# Side-chain chemistry at a nanobody interface with Salmonella phosphoserine phosphatase

A protein surface that mixes greasy side chains, charges and exposed backbone asks two things of a binder: it must cover the nonpolar groups closely, and it must replace the hydrogen bonds that buried polar atoms lose with water. The helices and loops at this site on Salmonella phosphoserine phosphatase posed that problem for a nanobody. All structures and binding effects described here were predictions from evaluating computer-modelled interfaces, not measurements.

Target sequence, possibly one domain of the enzyme: MDSTFIAEEGVDEIARELGMSTQITAITQQAMEGKLDFNASFTRRIGMLKGTPKAVLNAVCDRMTLSPGLLTILPVIKAKGFKTAIISGGLDIFTQRLKARYQLDYAFSNTVEIRDNVLTDNITLRL

Starting nanobody: QVQLQESGGGLVQPGGSLRLSCAASGTSIRGKFMGWYRQAPGKERELVASIYNEDKTYYAESVEGRFTISRDNVKNTLYLQMNSLKPEDTAMYYCRDSNTDSWGQGTQVTVSS

Here is the predicted structure of the unmutated complex.
Amino acid sequence: MDSTFIAEEGVDEIARELGMSTQITAITQQAMEGKLDFNASFTRRIGMLKGTPKAVLNAVCDRMTLSPGLLTILPVIKAKGFKTAIISGGLDIFTQRLKARYQLDYAFSNTVEIRDNVLTDNITLRL
Amino acid sequence: QVQLQESGGGLVQPGGSLRLSCAASGTSIRGKFMGWYRQAPGKERELVASIYNEDKTYYAESVEGRFTISRDNVKNTLYLQMNSLKPEDTAMYYCRDSNTDSWGQGTQVTVSS
């Protein structure tokens, strides 16, 4: 039996660090209400975040955690021999960090190019 | 409607200095994620410098130590001070407001001896 976890949305945390929360939250809300397709929401948010320095991405990564309830259950699930995965509609830099930090077996997310130490708007893999 | 108007470009010799200005209207630039981009002929537009939140800054490696981004919230104007200019800095320079995804028309900087 496998266990899949949903990560905290790192794109919105990037927006908070940059002072862009209102604009990005509005797009996220539309997707959650079913008024905007998830792929379209992700594309819009990445486009607005184009040019974000890698240092900002790293700062967000450094503070991301699984929810407290998941952190409590995770050792029990692993002790029983279950495989663990994280699936997120966000960025691979975040899911790979969470996978490594909590020793999960798999991580799946969108991939966006980072070039010259900044985030681009080039989505290289869609989930 | 957000409008961004760049100025201050021109022809300058290597080692010279220019200060670019980006006057904004229709929005306040205070605290916003703003940046300067440049595009040389035949190349993709690239980020040069950005400023965000409480004036935290980022610079591309090629310009760090030579260029300084700043803003005047009273004049609602973004600046790029460019010192020690090199021929490879020749490009059209654009101001961007990331919060509204707005771009200026650009101002040409040419560094030639």

Residues were numbered sequentially along each chain, without an antibody numbering scheme. Every mutation was in the nanobody, and each variant was made from and compared with the working design, the highest-ranking sequence up to that point.

## Tyr52Leu and Ser98Gln

Tyr52, in CDR2, lay against target Leu18 and Val56, while Ser98, in CDR3, touched target Met20. With leucine and glutamine in their places, the variant ranked worse. It could not be placed reliably on the target, and neither mutation could be blamed individually.

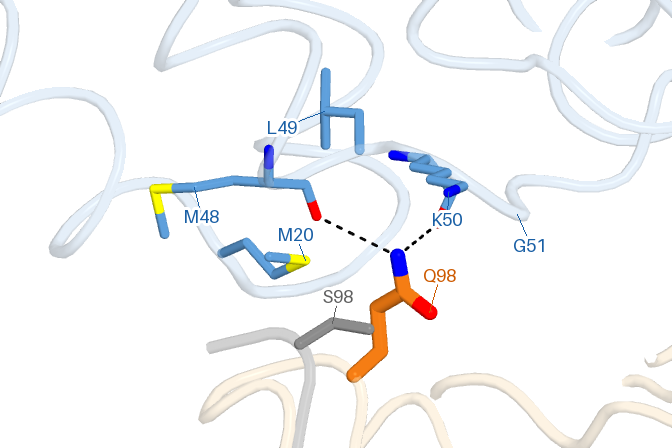
Ser98Gln beside target Met20 and Met48 to Gly51, with the old side chain gray, the new one orange and target residues blue. Only one of the repeated predictions is pictured each time, with dashes for its possible hydrogen bonds; the text goes by what most predictions agree on, which may be fewer bonds.

## Arg96Gln and Ser98Phe

Arg96, in CDR3, hydrogen-bonded to the backbone of target Gly47 and Lys50. Changing it to glutamine, with phenylalanine replacing Ser98 beside target Met20, was predicted to destabilize the complex. No dependable pose emerged, leaving the effects of the lost arginine and the added ring entangled.

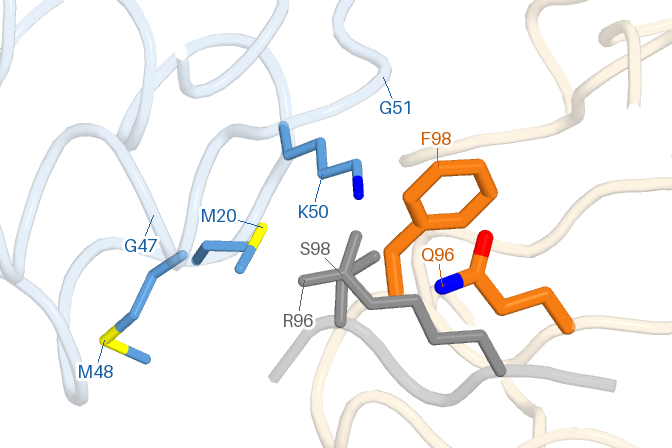
Ser98Phe and Arg96Gln near target Met20, Gly47, Met48 and Lys50.

## Ser98Lys

Here the small serine against target Met20 became a long, positively charged lysine. The variant ranked lower. Its binding geometry was uncertain, so no contact could explain why lysine did not suit this sequence.

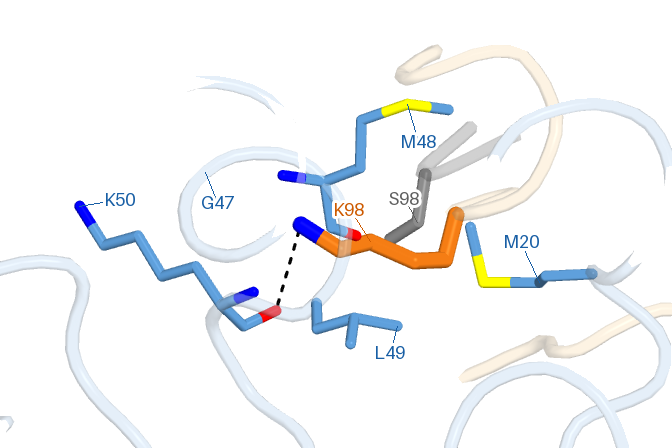
Ser98Lys beside target Met20 and Gly47 to Lys50.

## Asn53Lys

Asn53, in CDR2, formed a hydrogen bond with the backbone of target Glu17. Predicted binding was weaker with lysine there. A positive charge near a glutamate might have seemed attractive, but the model gave no trustworthy arrangement in which to examine it.

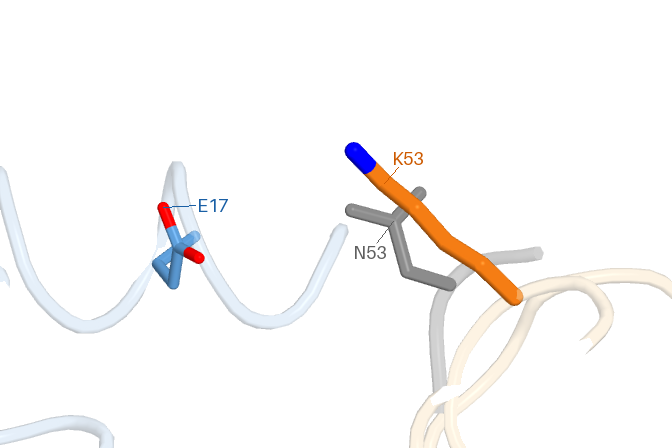
Asn53Lys near target Glu17, with the variant superimposed on the earlier design's pose.

## Tyr58Phe

Tyr58, in CDR2, rested on target Pro53 and Val118. Removing its hydroxyl was predicted to stabilize the complex, and this variant became the working design. Phe58 kept both contacts. The ring therefore appeared to supply the useful packing, whereas the hydroxyl may have paid a cost for leaving water beside two nonpolar side chains.

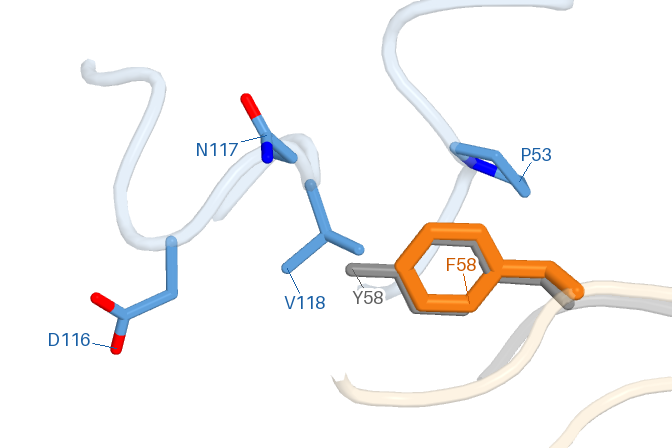
Tyr58Phe among target Pro53, Asp116, Asn117 and Val118.

## Asn53Lys in the Phe58 background

Lysine again replaced the asparagine that bonded to the backbone of target Glu17, now with Phe58 present. The ranking was essentially unchanged, and the mutation was not kept. Lys53 lay against Glu17 without the hydrogen bond or a salt bridge. In neither background had proximity to an opposite charge brought a gain.

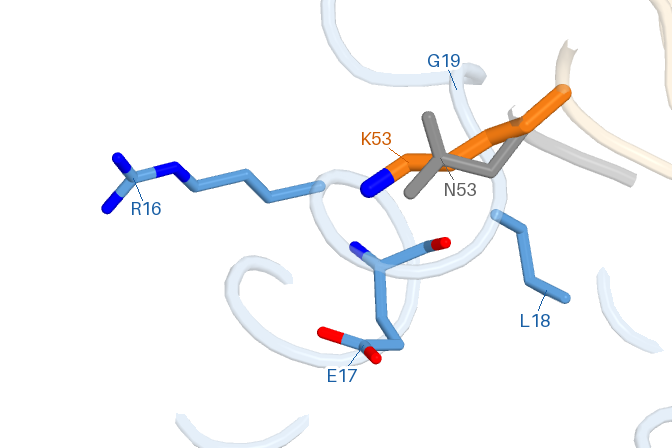
Asn53Lys beside target Arg16, Glu17, Leu18 and Gly19.

## Phe33Ser and Ser98Arg

Phe33, in CDR1, covered target Leu18, Met20, Gly51 and Thr52. It was reduced to serine while Ser98, also on Met20, was enlarged to arginine. This variant ranked far worse and had no credible pose. Removing the ring plausibly uncovered a nonpolar patch, although the arginine could also have contributed.

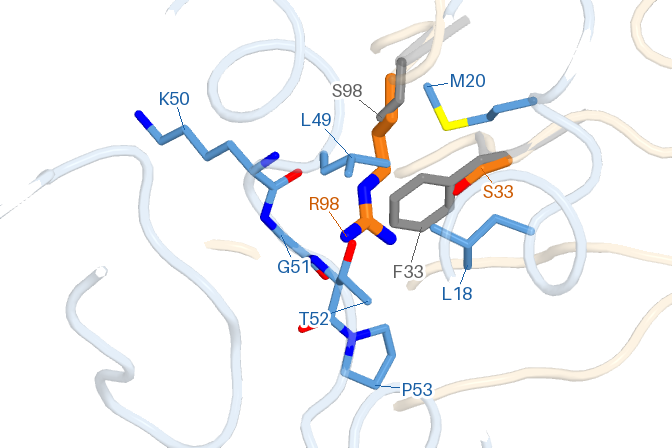
Phe33Ser and Ser98Arg, overlaid on the earlier design's pose, near target Leu18, Met20 and Leu49 to Pro53.

## Ser98Met

Methionine was substituted for the serine touching target Met20, offering a possible nonpolar pairing. Predicted binding became much weaker. No reliable geometry was available to explain this, but added hydrophobic bulk was evidently not enough at this position.

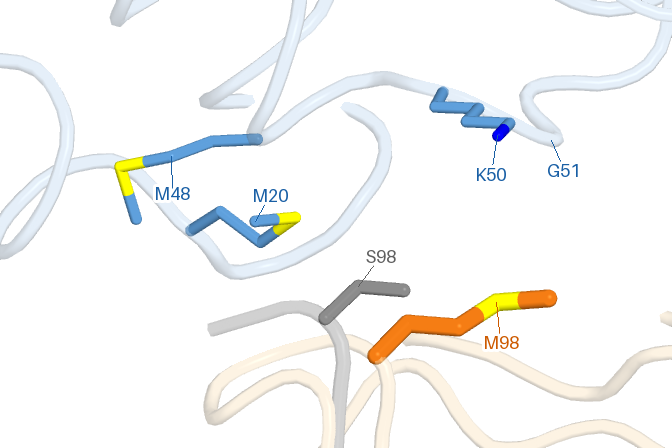
Ser98Met near target Met20, Met48, Lys50 and Gly51.

## Asn53Tyr and Asn99Arg

Two asparagines of the working design hydrogen-bonded to target backbone, Asn53 at Glu17 and Asn99, in CDR3, at Gly19. Replacing them with tyrosine and arginine, respectively, was predicted to destabilize the complex greatly. The pose was unresolved, and this variant alone could not show which larger side chain was responsible.

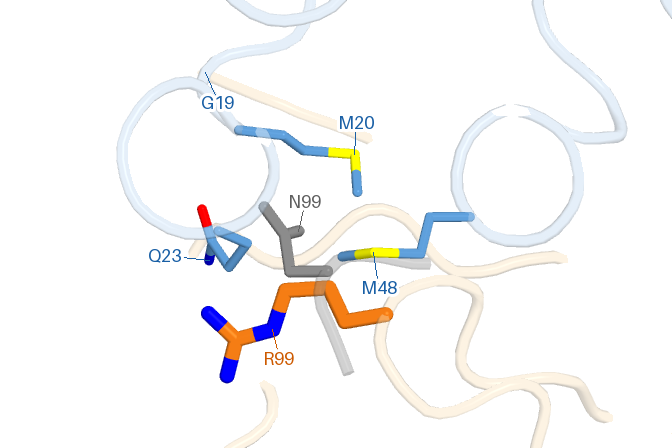
Asn99Arg near target Gly19, Met20, Gln23 and Met48.

## Phe33Tyr

This mutation added a hydroxyl to the ring covering target Leu18, Met20, Gly51 and Thr52. The variant ranked much lower and could not be positioned with confidence. A snug, largely nonpolar setting may have offered the extra oxygen neither room nor a hydrogen-bonding partner.

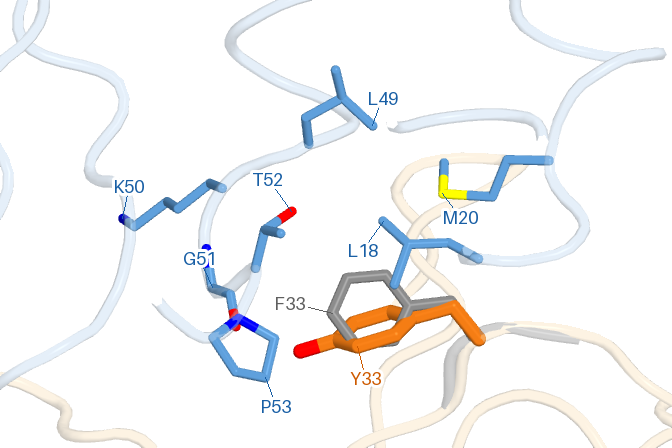
Phe33Tyr, superimposed on the earlier design's pose, beside target Leu18, Met20 and Leu49 to Pro53.

## Tyr52Ala

Alanine removed the ring that Tyr52 laid across target Leu18 and Val56. Predicted binding was far weaker, and no convincing pose remained. A methyl group probably could not span the two hydrophobic side chains.

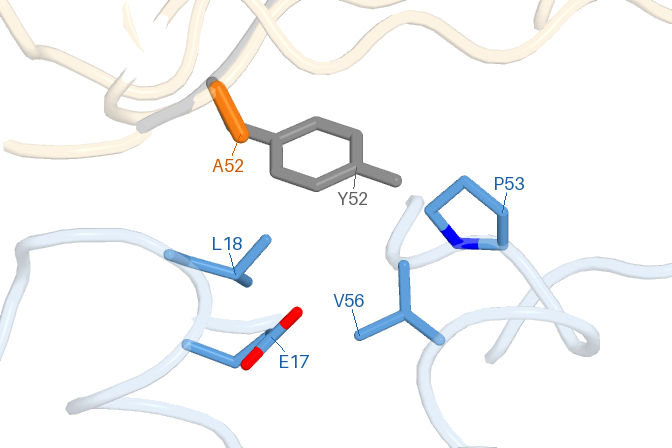
Tyr52Ala near target Glu17, Leu18, Pro53 and Val56.

## Tyr52Lys and Ser98Met

Lysine replaced the tyrosine on target Leu18 and Val56, and methionine replaced the serine on target Met20. The pair ranked far worse, with no dependable placement. Because Ser98Met alone had already been very unfavorable, little could be inferred about the lysine.

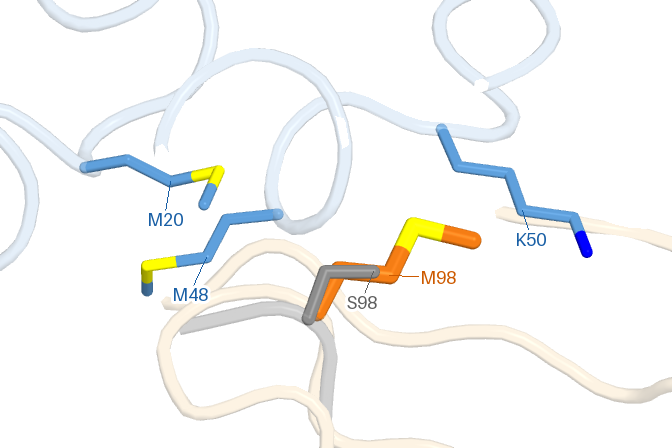
Ser98Met near target Met20, Met48 and Lys50, with the variant overlaid on the earlier design's pose.

## Phe33Ile

Isoleucine kept position 33 hydrophobic but removed the flat ring that touched target Leu18, Met20, Gly51 and Thr52. A large destabilization of the complex was predicted. Although the pose was uncertain, the result suggested that a short, branched side chain was the wrong shape for this patch.

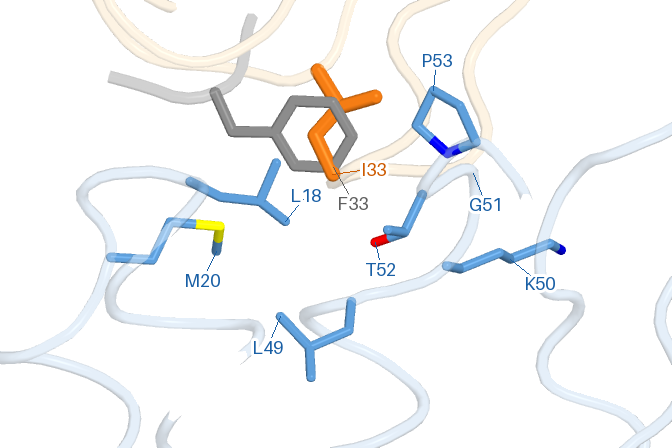
Phe33Ile beside target Leu18, Met20 and Leu49 to Pro53.

## Phe33Met

The same ring, spanning target Leu18, Met20, Gly51 and Thr52, was next exchanged for a flexible methionine. The variant ranked lower. Met33 still reached Leu18 and Met20 but not Gly51 or Thr52, and nanobody Asn99 gained contact with Met20. Methionine seemed to imitate the ring better than isoleucine had, while offering less surface than phenylalanine.

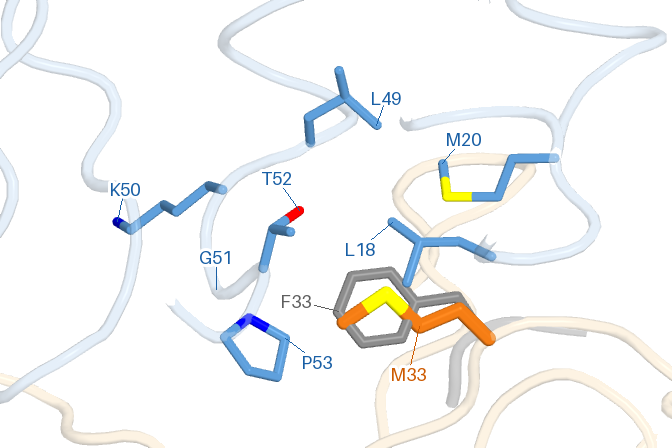
Phe33Met beside target Leu18, Met20 and Leu49 to Pro53.

## Asn99Arg

Arginine was introduced alone in place of the asparagine bonded to the backbone of target Gly19. Predicted binding stayed about the same, and the working design was retained. Arg99 lay against target Gln23 and Met48, perhaps offsetting the lost hydrogen bond. This tolerance pointed to Asn53Tyr as the likelier source of the earlier pair's large loss.

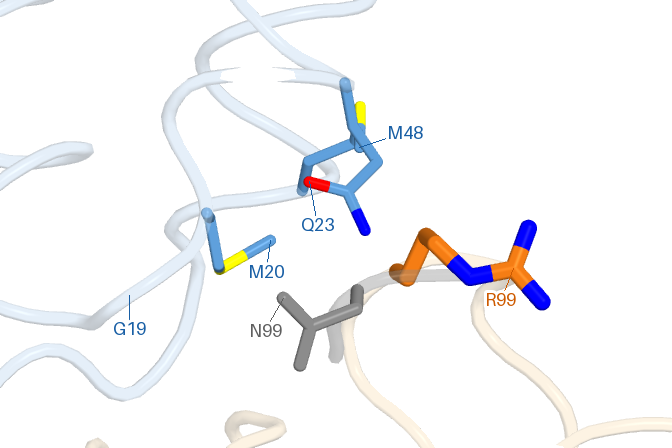
Asn99Arg near target Gly19, Met20, Gln23 and Met48.

## Ser50Ile and Tyr52Arg

Ser50, in CDR2, only grazed target Pro53, while Tyr52 covered target Leu18 and Val56. With isoleucine and arginine at these positions, the variant ranked much worse and lacked a reliable pose. Charge on a hydrophobic patch was one plausible cause and crowding by isoleucine another.

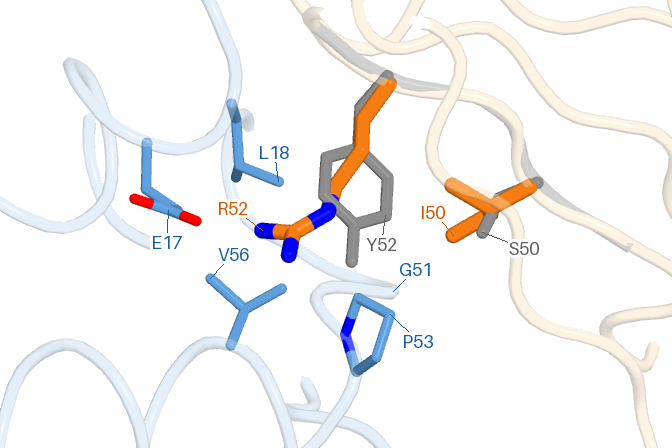
Tyr52Arg and Ser50Ile, superimposed on the earlier design's pose, near target Glu17, Leu18, Gly51, Pro53 and Val56.

## Tyr52Lys

Lysine alone now replaced the ring on target Leu18 and Val56. Predicted binding was much weaker, and the placement was again uncertain. Taken with the alanine result, this suggested that the patch needed a broad, uncharged surface, which a slender charged chain could not provide.

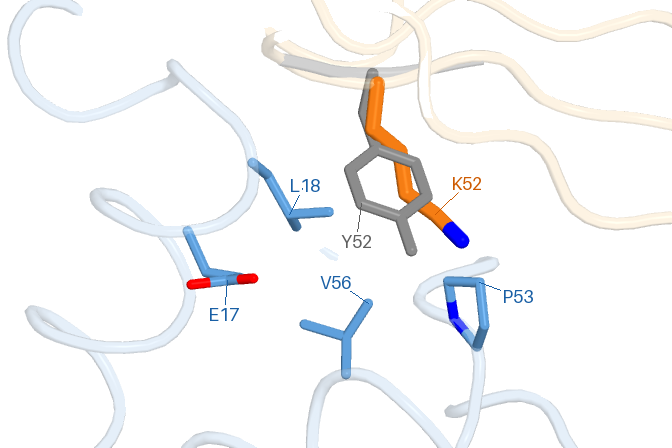
Tyr52Lys, overlaid on the earlier design's pose, near target Glu17, Leu18, Pro53 and Val56.

## Lys32His and Asn99Ser

Lys32, in CDR1, had no persistent target contact, whereas Asn99 bonded to the backbone of target Gly19. Changing them to histidine and serine gave a variant that ranked higher and became the working design.

His32 likewise made no stable contact, and Ser99 only brushed target Met20, Gln23 and Met48. Elsewhere, nanobody Tyr52 gained packing against target Pro53, and Arg96 lost its hydrogen bonds to target Gly47 and Lys50. These contacts did not clearly explain the improvement. The nanobody may have settled differently, but neither mutation could be credited alone.

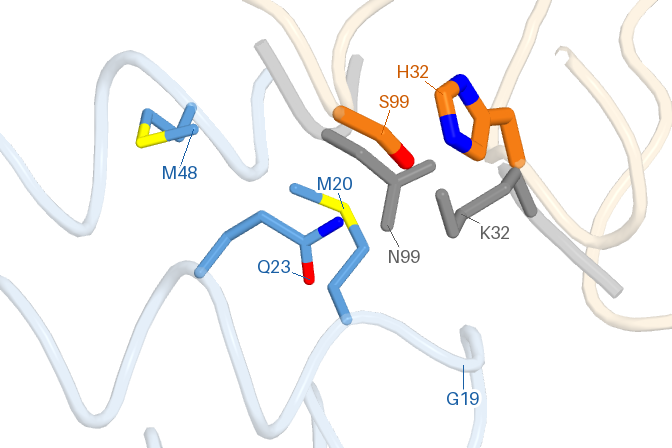
Asn99Ser and Lys32His, with target Gly19, Met20, Gln23 and Met48.

## Ser98Lys and Ser99Asn

Ser98 touched target Met20, and Ser99 lay loosely near target Met20, Gln23 and Met48. Lysine was placed at 98 and asparagine restored at 99. The pair was predicted to stabilize the complex and was carried forward.

Lys98 packed against Met20 and hydrogen-bonded to the backbone of target Met48 and Lys50, in the region Arg96 had vacated. Asn99 regained its bond to the Gly19 backbone, lay against Met20 and Gln23, and hydrogen-bonded to Gln23. In the nanobody framework, Glu44 lost a salt bridge with target Arg115, and Leu47 lost contact with target Gly51.

Lysine probably suited this spot because its hydrocarbon stem could cover methionine while its amine reached backbone carbonyls. Yet Ser98Lys had ranked lower in the starting sequence, which also contained Asn99. Any benefit thus seemed to depend on His32, Phe58 or both, and the two mutations' shares were not separated.

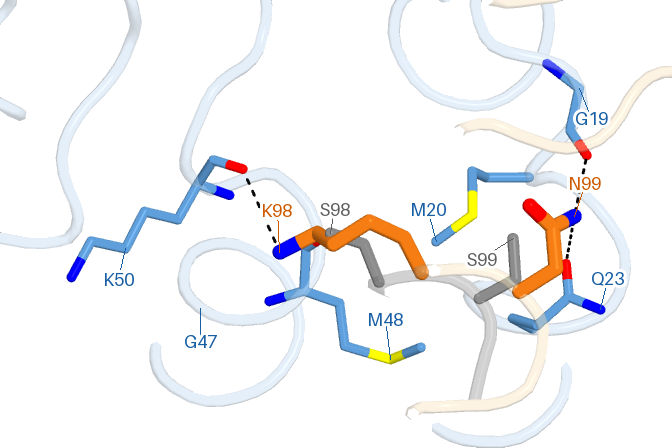
Ser98Lys and Ser99Asn beside target Gly19, Met20, Gln23, Gly47, Met48 and Lys50.

## The resulting design and the target's preferences

The best design carried Lys32His, Tyr58Phe and Ser98Lys. It ranked far better than the starting nanobody, although its modelled interface was only moderately confident.

Final nanobody: QVQLQESGGGLVQPGGSLRLSCAASGTSIRGHFMGWYRQAPGKERELVASIYNEDKTFYAESVEGRFTISRDNVKNTLYLQMNSLKPEDTAMYYCRDKNTDSWGQGTQVTVSS

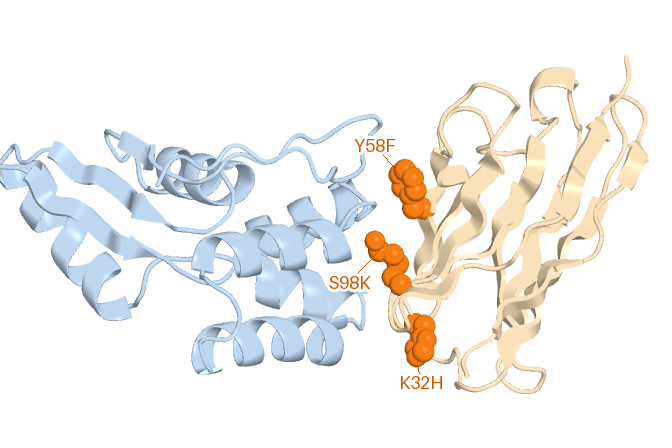
The whole final complex, with the target pale blue, the nanobody pale orange and side chains that differ from the start as orange spheres.

The predictions favored three aromatic side chains on the nanobody: Phe33 over target Leu18 and Met20, Tyr52 over Leu18, Pro53 and Val56, and Phe58 over Pro53, Asn117 and Val118. Phenylalanine outranked tyrosine at both 33 and 58, and every variant that replaced Phe33 or Tyr52 ranked lower.

Around these rings, the predictions favored polar groups able to reach target backbone: Asn53 at Glu17, Asn99 at Gly19 and, with His32 and Phe58 present, Lys98 at Met48 and Lys50. Position 99 also tolerated arginine and, alongside His32, serine. Nanobody Lys56 retained its salt bridge with target Glu17, although it was never varied.

The choices to avoid, on this computed evidence, were a hydroxyl or an aliphatic substitute at 33, a small or charged residue at 52, methionine at 98 and probably tyrosine at 53.